# Designing a minibinder for a regulator of ribonuclease activity B domain

How can one small protein satisfy backbone hydrogen-bonding groups, nonpolar side chains and acidic residues all at once? That is the problem posed by this site on the regulator of ribonuclease activity B domain-containing protein from Pseudoalteromonas. All structures and binding effects here are computed, and only experiments could confirm them.

Target sequence: MTDTHTWPADADGEVLKVLDERGFDFGSTHTIEFYLEFKTWPLSEHQQNEISEKLHGADFIESDPEDIELGDAPGYVLFTTQNKVTHEFVGQEQVRLSKLVAHLDGTCNSWAVCSPCGG

Starting minibinder, 92 residues: NLILDLIKNRKIKFRNSEIYRKILKAEIIEEEENKLVLRYKDDGYTYTRYIFVTKDENGKLRQSQVEYYYPEGESEDDAPRGFRVSGSRPIQ

A model of the two together, with the target as the first chain:
């Protein structure tokens, strides 16, 4: 078992460092969200079917009109998976997902995880 | 060039977005040539948000954040009830 307190000096590393300082359970599996953005939106039905076949459970999300007017993408694909939260996994998964959608001018450019609020 | 100056001088995308408005109100926790850490606390006291901006060797900026949620009526001096992390994404 390796216990490391050193995180890469990038934006992902900074958030992981804060999680580490707050006692986040890196040893457990969490639901991790990955966000895929595309140069053109909406995707055609054929393109959506291709994504759904490759990424089981992918959701197609429409952005709020106000955010679109401010320059945000009009929509995105949300893919969730279960894994341990590590810098290596979130980085490698973003690369894998980006390769899967590159021919559709898509990119996975972010991830998120939520710990249940203690209510 | 400080990251905060680059953000403030960036064009329209950040002027009207919720993220940009929060950056303008945020407390500076750490500022270095290639890293900016900001803290935003909503007036409603339901969460405290940490915003991280880093600059890579090509001058490209990435932003990430952590939100800590607190029970109604409690402060960030208390233990949070939960959190949400948004991993890094490119800025523009």
């Amino acid at each position: 078992m390796t216990d490391t307190h050193t995180w890469p000096a990038d934006a992902d590393g900074e958030v992981l460092k804060v999680l580490d300082e707050r006692g986040f359970d890196f040893g457990s599996t969490h639901t991790i969200e990955f966000y895929l953005e595309f140069k053109t939106w909406p995707l055609s039905e054929h393109q959506q079917n291709e994504i759904s076949e490759k990424l089981h459970g992918a959701d197609f999300i429409e952005s709020d009109p106000e955010d679109i007017e401010l320059g945000d993408a009009p929509g995105y694909v949300l893919f969730t998976t279960q894994n341990k939260v590590t810098h290596e996994f979130v980085g490698q998964e973003q690369v894998r997902l980006s390769k899967l959608v590159a021919h559709l001018d898509g990119t996975c450019n972010s991830w998120a995880v939520c710990s249940p609020c203690g209510g | 060039n400080l990251i905060l100056d680059l953000i403030k001088n960036r064009k329209i995308k950040f002027r009207n977005s919720e993220i940009y408005r929060k950056i303008l109100k945020a407390e500076i926790i750490e500022e270095e040539e290639n890293k900016l850490v900001l803290r935003y606390k909503d007036d409603g006291y339901t969460y405290t948000r940490y915003i991280f901006v880093t600059k890579d060797e090509n001058g490209k900026l990435r932003q990430s954040q952590v939100e800590y949620y607190y029970p109604e009526g409690e402060s960030e001096d208390d233990a949070p009830r939960g959190f949400r992390v948004s991993g890094s994404r490119p800025i523009q």

At the start, the binder's fifth strand and the following loop pair with the backbone of target Trp111, Val113 and Ser115. Each step makes substitutions in the working design, the best binder so far, and is judged against it.

## 1. R81D+F83M

In the fifth strand, binder Arg81 grazes the target's tail, while binder Phe83 rests on target Phe24 and Ser115. What follows from reversing the charge and replacing the ring with methionine?

The modelled interaction gets stronger, and this becomes the working design. Binder Met83 keeps the backbone bond to target Ser115 and lies against target Leu19 and Arg22, while binder Asp81 makes little contact. A flexible nonpolar chain may fit better here, although this step cannot separate the substitutions.

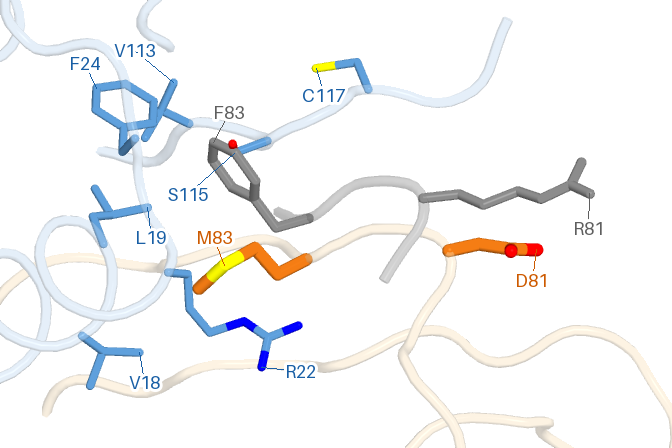
F83M and R81D with target Leu19, Arg22, Phe24 and Ser115; old side chains are gray, new ones orange and target residues blue. These views use one predicted model apiece and draw its polar contacts as dashes; a bond that most other predictions lack is treated as absent in the text.

## 2. I29V+M83F

Binder Ile29, in the first strand, has no lasting target contact; binder Met83 touches target Leu19, Arg22 and Ser115. What if the first shrinks and the second regains its ring?

The variant comes out far behind in the prediction. Binder Phe83 adds target Phe24, but binder Phe52 loses target Glu14 and Val15. Binder Val29 stays off the interface, so any effect it has is presumably indirect.

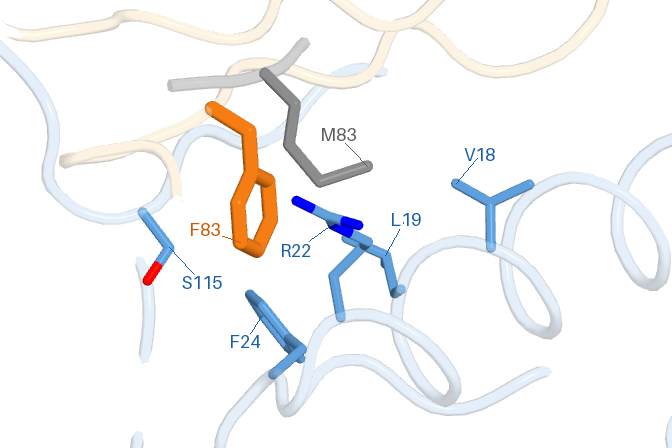
M83F with target Leu19, Arg22, Phe24 and Ser115.

## 3. M83F

How does phenylalanine fare when binder Met83, against target Leu19, Arg22 and Ser115, is the only residue replaced?

The modelled interaction gets weaker. The ring trades target Arg22 for Phe24, and binder Thr54 loses its hydrogen bond to target Ala11. This isolates a preference for methionine, perhaps because a rigid ring alters how the binder's sheet settles on the target helix.

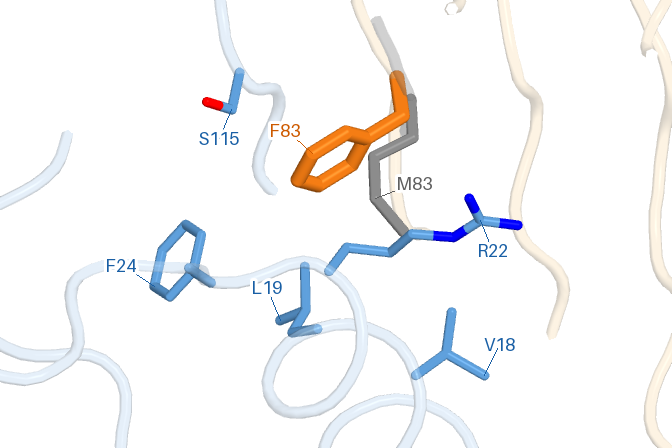
M83F with target Val18, Leu19, Arg22 and Phe24.

## 4. D78S+M83F

Binder Asp78 sits in a loop without a steady target partner. Does removing its charge matter when binder Met83, beside target Leu19 and Arg22, also becomes phenylalanine?

This pair comes out behind in the prediction, much as M83F does alone. The ring again exchanges target Arg22 for Phe24, and binder Ser78 finds no partner, so it seems to offer no compensation.

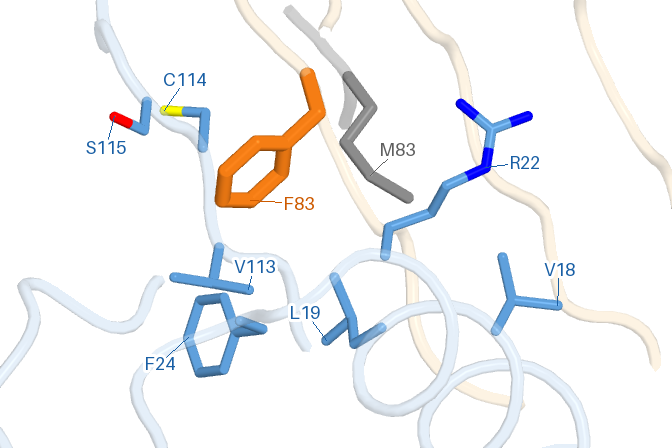
M83F with target Leu19, Phe24, Val113 and Ser115.

## 5. M83F+G87A

Binder Gly87, just past the fifth strand, hydrogen-bonds through its backbone to target Ser110 and Trp111. What does a methyl group do there, combined with a ring replacing binder Met83 against target Leu19 and Arg22?

The modelled interaction gets much weaker, and the binder shifts. Binder Ala87 keeps the bond to target Trp111, loses that to Ser110 and presses on target Ala11 and Val15. The setback exceeds that of M83F alone, suggesting little room for a side chain at binder position 87.

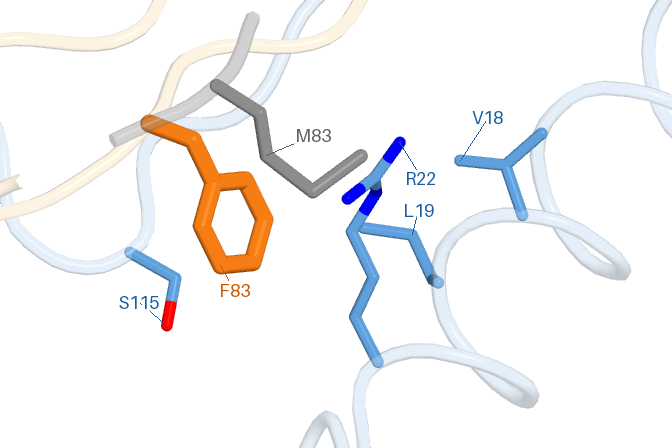
M83F with target Val18, Leu19, Arg22 and Ser115.

## 6. R15N

From a loop, binder Arg15 forms a salt bridge with target Glu37. What happens with a shorter, neutral asparagine?

The prediction is about level, and the working design stays. Binder Asn15 loses the bridge and only brushes target Gly71 and Asp72. The ion pair may be worth little because water solvates the separate charges nearly as well.

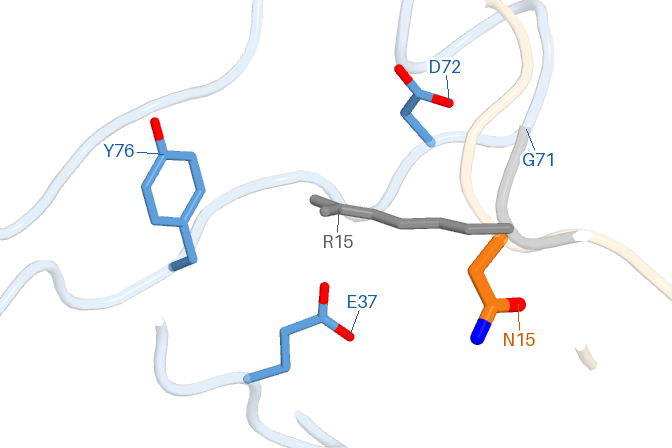
R15N with target Glu37, Gly71 and Asp72.

## 7. N16H+S64W+Y68Q

In the fourth strand, binder Ser64 hydrogen-bonds to the backbone of target Ala11, and binder Tyr68 leans on target Arg22. Binder Asn16, in a loop, skims target Leu70 and Asp72. How does replacing all three turn out?

The design comes out behind in the prediction, with a shifted pose. Binder Trp64 meets target Val15 and Val18 instead of Ala11, binder Gln68 hydrogen-bonds to target Arg22, and binder His16 grazes target Asp67. Tryptophan's bulk may displace the sheet, but its effect is not isolated.

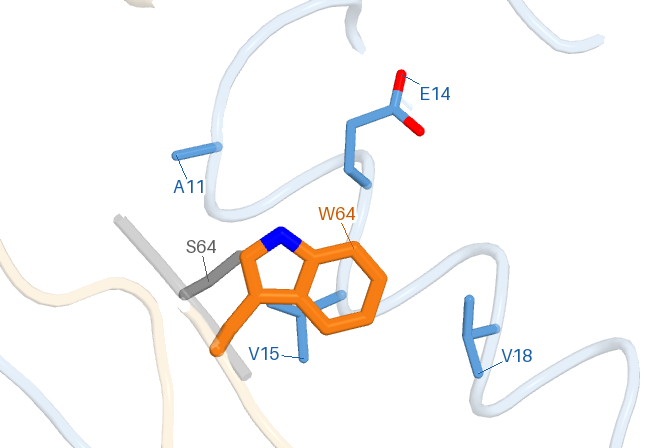
S64W with target Ala11, Glu14, Val15 and Val18.

## 8. S88K

Binder Ser88, in a loop, touches target Ala11 and bonds through its backbone to target Asp12. What does a positive charge do beside that acid?

The modelled interaction gets weaker. Binder Lys88 keeps these contacts and lies against target Asp12 without forming a salt bridge, while contacts with target Glu14, Glu37 and Leu70 disappear elsewhere. A small polar side chain probably suits this loop better.

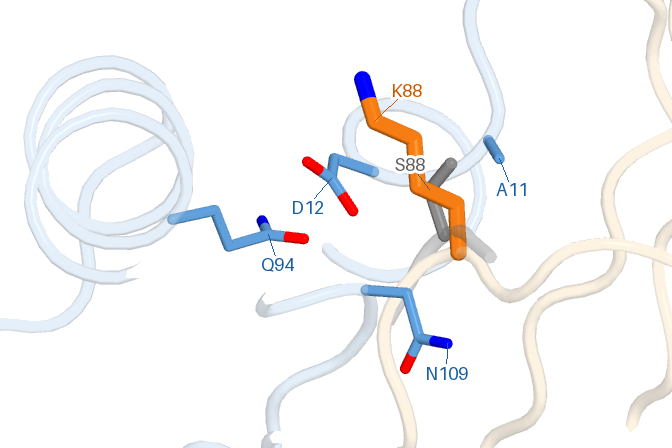
S88K with target Ala11, Asp12 and Asn109.

## 9. D81V+M83Y

Binder Asp81 scarcely reaches target Pro116, and binder Met83 contacts target Leu19, Arg22 and Ser115. How do valine and tyrosine compare?

They come out far behind in the prediction. Binder Tyr83 leaves target Leu19 and Arg22 for Phe24 and Cys114, while binder Val81 remains peripheral. Binder Val66 also loses target Val18. This fits a ring being unfavorable at binder position 83, though D81V may contribute.

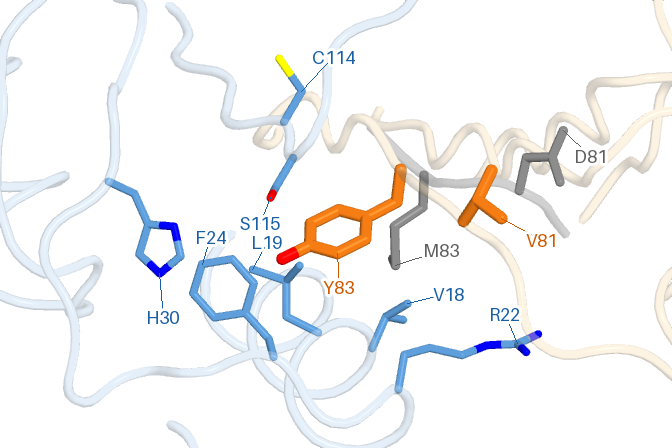
M83Y and D81V with target Leu19, Arg22, Phe24 and Cys114.

## 10. Q65M+V66F+R89K

In the fourth strand, binder Gln65 grazes target Val15, and binder Val66 sits on target Val15 and Val18. Binder Arg89, in a loop, forms a salt bridge with target Glu37. What is the effect of changing them together?

The trio comes out ahead in the prediction and is carried forward. Binder Phe66 spans target Val18, Leu19 and Arg22, binder Lys89 trades the bridge for contact with target Ser110, and binder Met65 stays marginal. These contacts do not reveal which substitution helps.

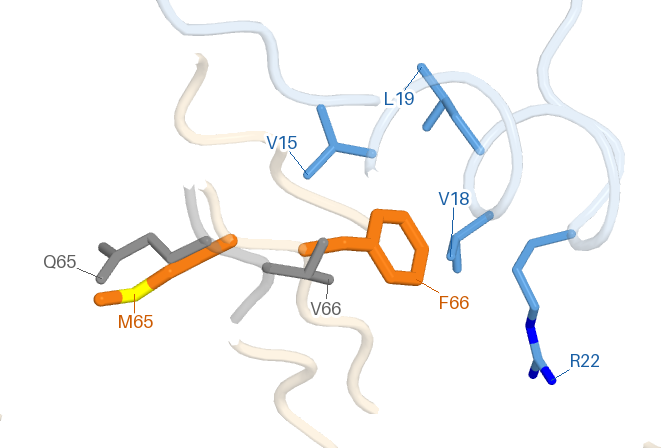
V66F and Q65M with target Val15, Val18, Leu19 and Arg22.

## 11. K13L+Y69S+R84L

Binder Lys13 pairs with target Asp72, and binder Tyr69 brushes target Gly119. In the fifth strand, binder Arg84 bridges to target Glu33, hydrogen-bonds to target Tyr35 and touches target Cys114. What happens without both charges and the ring?

The modelled interaction is essentially unchanged, and nothing is adopted. Binder Leu13 rests on target Gly71 and Asp72, binder Leu84 retains target Cys114, and binder Ser69 has no steady partner. Binder Arg15 now engages target Tyr35, Glu37 and Asp72, possibly offsetting the lost polar contacts.

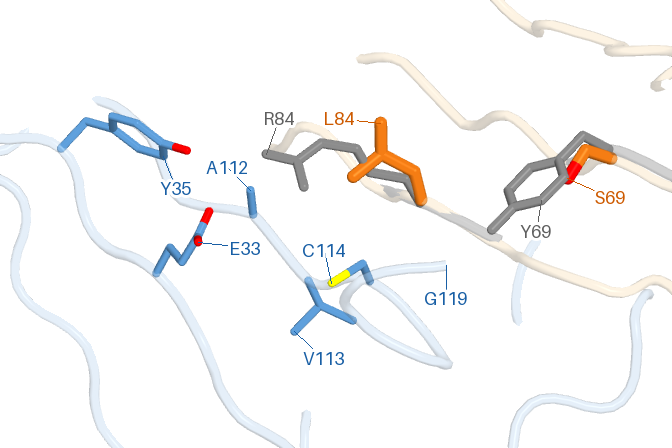
R84L and Y69S with target Glu33, Tyr35, Cys114 and Gly119.

## 12. M83F+R84D+S88A

Binder Met83 bonds to the backbone of target Ser115, binder Arg84 pairs with target Glu33, and binder Ser88 meets target Ala11 and Asp12. How do a ring, an acid and an alanine fare there?

The modelled interaction gets much weaker, and the binder docks differently. Binder Phe83 moves to target Pro116, and the other two positions lose steady contact. Repulsion between binder Asp84 and target Glu33 plausibly adds to the cost of M83F.

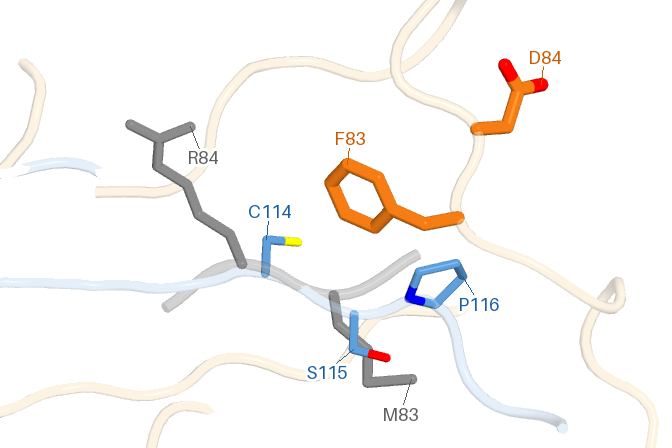
M83F and R84D with target Cys114, Ser115 and Pro116, the old binder overlaid on the new pose.

## 13. F66V

Binder Phe66 covers target Val18, Leu19 and Arg22. What does returning to valine do?

The modelled interaction gets stronger, giving a new working design. Binder Val66 again sits on target Val15 and Val18, and binder Tyr70 gains a hydrogen bond to target Arg22. Compact, strand-favoring valine seems to fit this helix face better. The gain in step 10 therefore probably comes from Q65M, R89K or both.

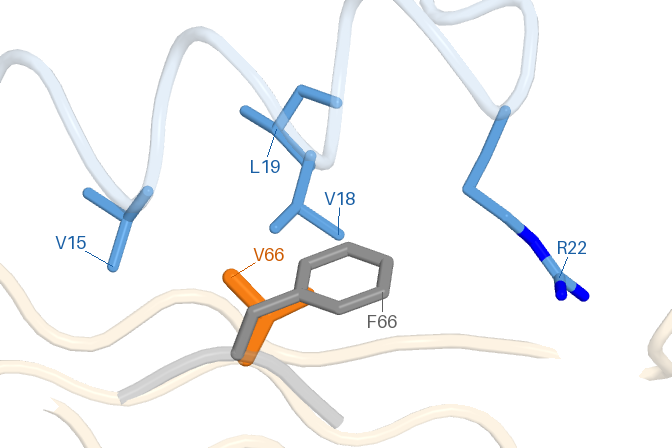
F66V with target Val15, Val18, Leu19 and Arg22.

## 14. M83Q+R84Y+S88R

Binder Met83 now touches target Phe24 and Ser115, binder Arg84 engages target Glu33, Tyr35 and Cys114, and binder Ser88 meets target Ala11 and Asp12. Where do glutamine, tyrosine and arginine leave the design?

It comes out behind in the prediction. Binder Gln83 preserves methionine's contacts, but binder Tyr84 keeps only target Cys114, and binder Arg88 touches target Asp12 without the backbone bond. The lost polar contacts may jointly explain the decline.

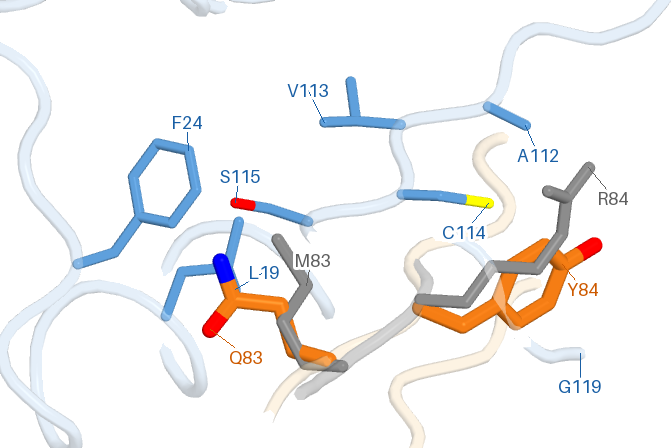
M83Q and R84Y with target Phe24, Cys114 and Ser115.

## 15. F52L+K89L

Binder Phe52, in the third strand, lies across target Glu14, Val15 and Val18; binder Lys89 touches target Ser110. What if both become leucine?

The pair comes out far behind in the prediction. Binder Leu52 keeps the same partners, binder Leu89 only skims target Asn109 and Ser110, and binder Ser17 loses its hydrogen bonding to target Asp67. Leucine may cover the helix less fully than the ring, but the contacts do not clearly explain so large a drop.

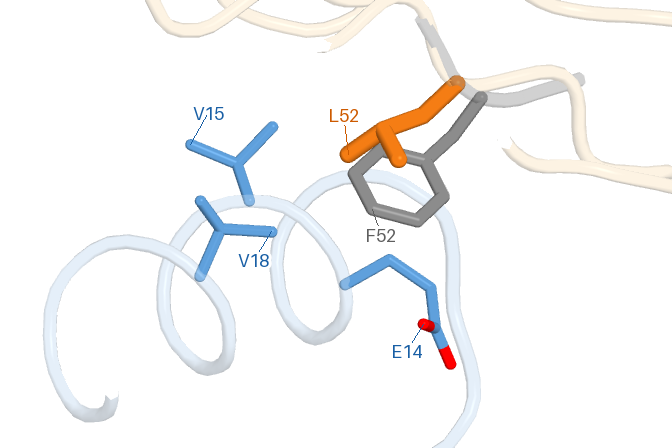
F52L with target Glu14, Val15 and Val18.

## 16. P80E+V85D+S86V

Binder Val85 nestles among target Val15, Leu19, Trp111 and Val113, bonding to the last one's backbone. Binder Ser86 makes only glancing contact, and binder Pro80 none that lasts. What comes of introducing two acids and moving the valine along?

The modelled interaction gets much weaker. Binder Asp85 disengages, binder Val86 takes over the backbone bond to target Val113, and binder Met83 loses its bond to target Ser115. The strand appears to slip out of register, probably because burying a charge in this nonpolar patch is costly.

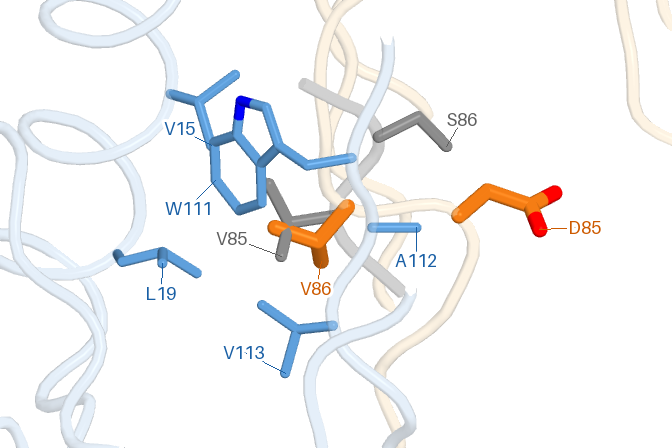
S86V and V85D with target Val15, Leu19, Trp111 and Val113.

## 17. K13I+E76R+G87N

Binder Lys13 now just brushes target Gly71 and Asp72, binder Glu76 grazes target Arg22, and binder Gly87 pairs with the backbone of target Trp111. How do these loop substitutions fare?

Together they come out behind in the prediction. Binder Ile13 settles on target Gly71 and Asp72, and the backbone of binder Arg76 bonds to target Arg22, but binder Asn87 loses the bond to target Trp111. As in step 5, a side chain in place of glycine may crowd the strand's end.

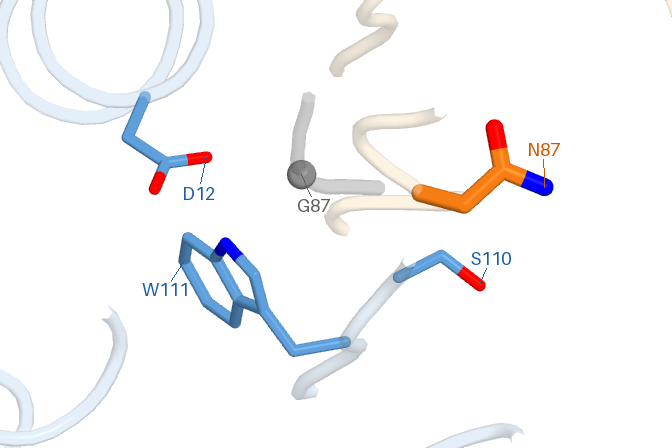
G87N with target Asp12, Ser110 and Trp111.

## 18. R10K

Binder Arg10 reaches from a loop to rest on target Leu70. Does a different positive side chain matter?

The prediction hardly moves, so the working design keeps arginine. Binder Lys10 only grazes target Leu70, suggesting that this outlying contact contributes little.

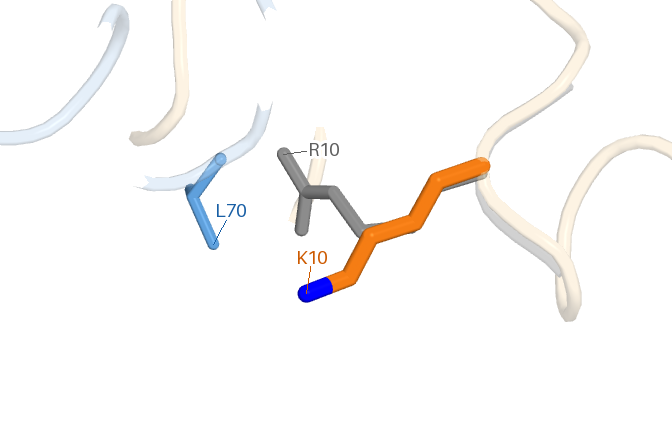
R10K with target Leu70.

## 19. S64M+Y68Q

Binder Ser64 hydrogen-bonds to target Ala11, and binder Tyr68 lies against target Arg22. What do methionine and glutamine bring?

The modelled interaction gets much weaker. Binder Gln68 touches and hydrogen-bonds to target Arg22. Binder Met64 loses target Ala11 and contacts target Glu14 and Val15, the very partners that binder Phe52 loses. As in step 7, bulk at binder position 64 may disrupt the fit, although both steps also contain Y68Q.

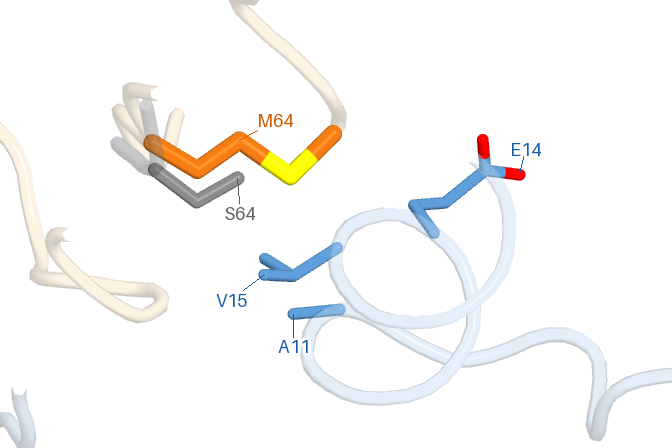
S64M with target Ala11, Glu14 and Val15.

## What the predictions favor

The best design is that of step 13, which carries Q65M+R81D+F83M+R89K. It comes out far ahead of the start in the prediction, and its interface is modelled with confidence.

Final sequence: NLILDLIKNRKIKFRNSEIYRKILKAEIIEEEENKLVLRYKDDGYTYTRYIFVTKDENGKLRQSMVEYYYPEGESEDDAPDGMRVSGSKPIQ

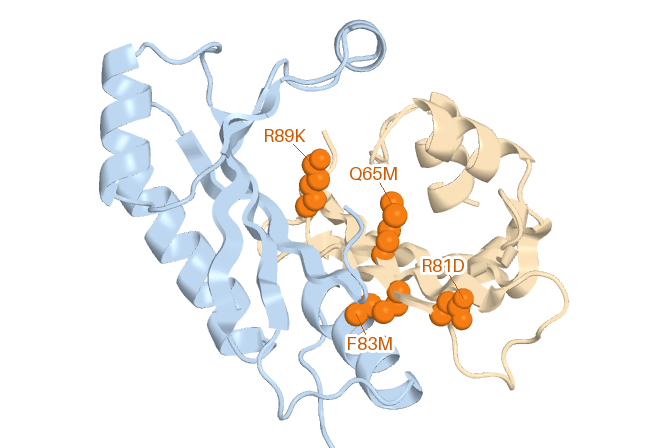
The final complex, with the target pale blue, the binder pale orange and side chains that differ from the start as orange spheres.

The predictions favor a binder that extends the target's sheet, with binder positions 83, 85 and 87 pairing with the backbone of target Ser115, Val113 and Trp111. Along that binder segment, they prefer flexible, nonpolar methionine at 83 and small, polar serine at 88. Combined substitutions also point to hydrophobic valine at 85 and glycine at 87. Binder Arg84 complements target Glu33 and Tyr35, though leucine is tolerated in one combination.

Against the target helix running from Ala11 to Arg22, the favored binder surface has compact valine at 66 and, on less direct evidence, an aromatic ring at 52 and a small hydrogen-bond donor at 64. The binder's loop arginines at 10 and 15 appear replaceable.

The models argue against rings at binder positions 66 and 83 and long basic chains at 88. More tentatively, they disfavor bulk at 64 or 87 and acids at 84 or 85. This target seems to want intact strand pairing and side chains that fit closely without crowding their neighbors.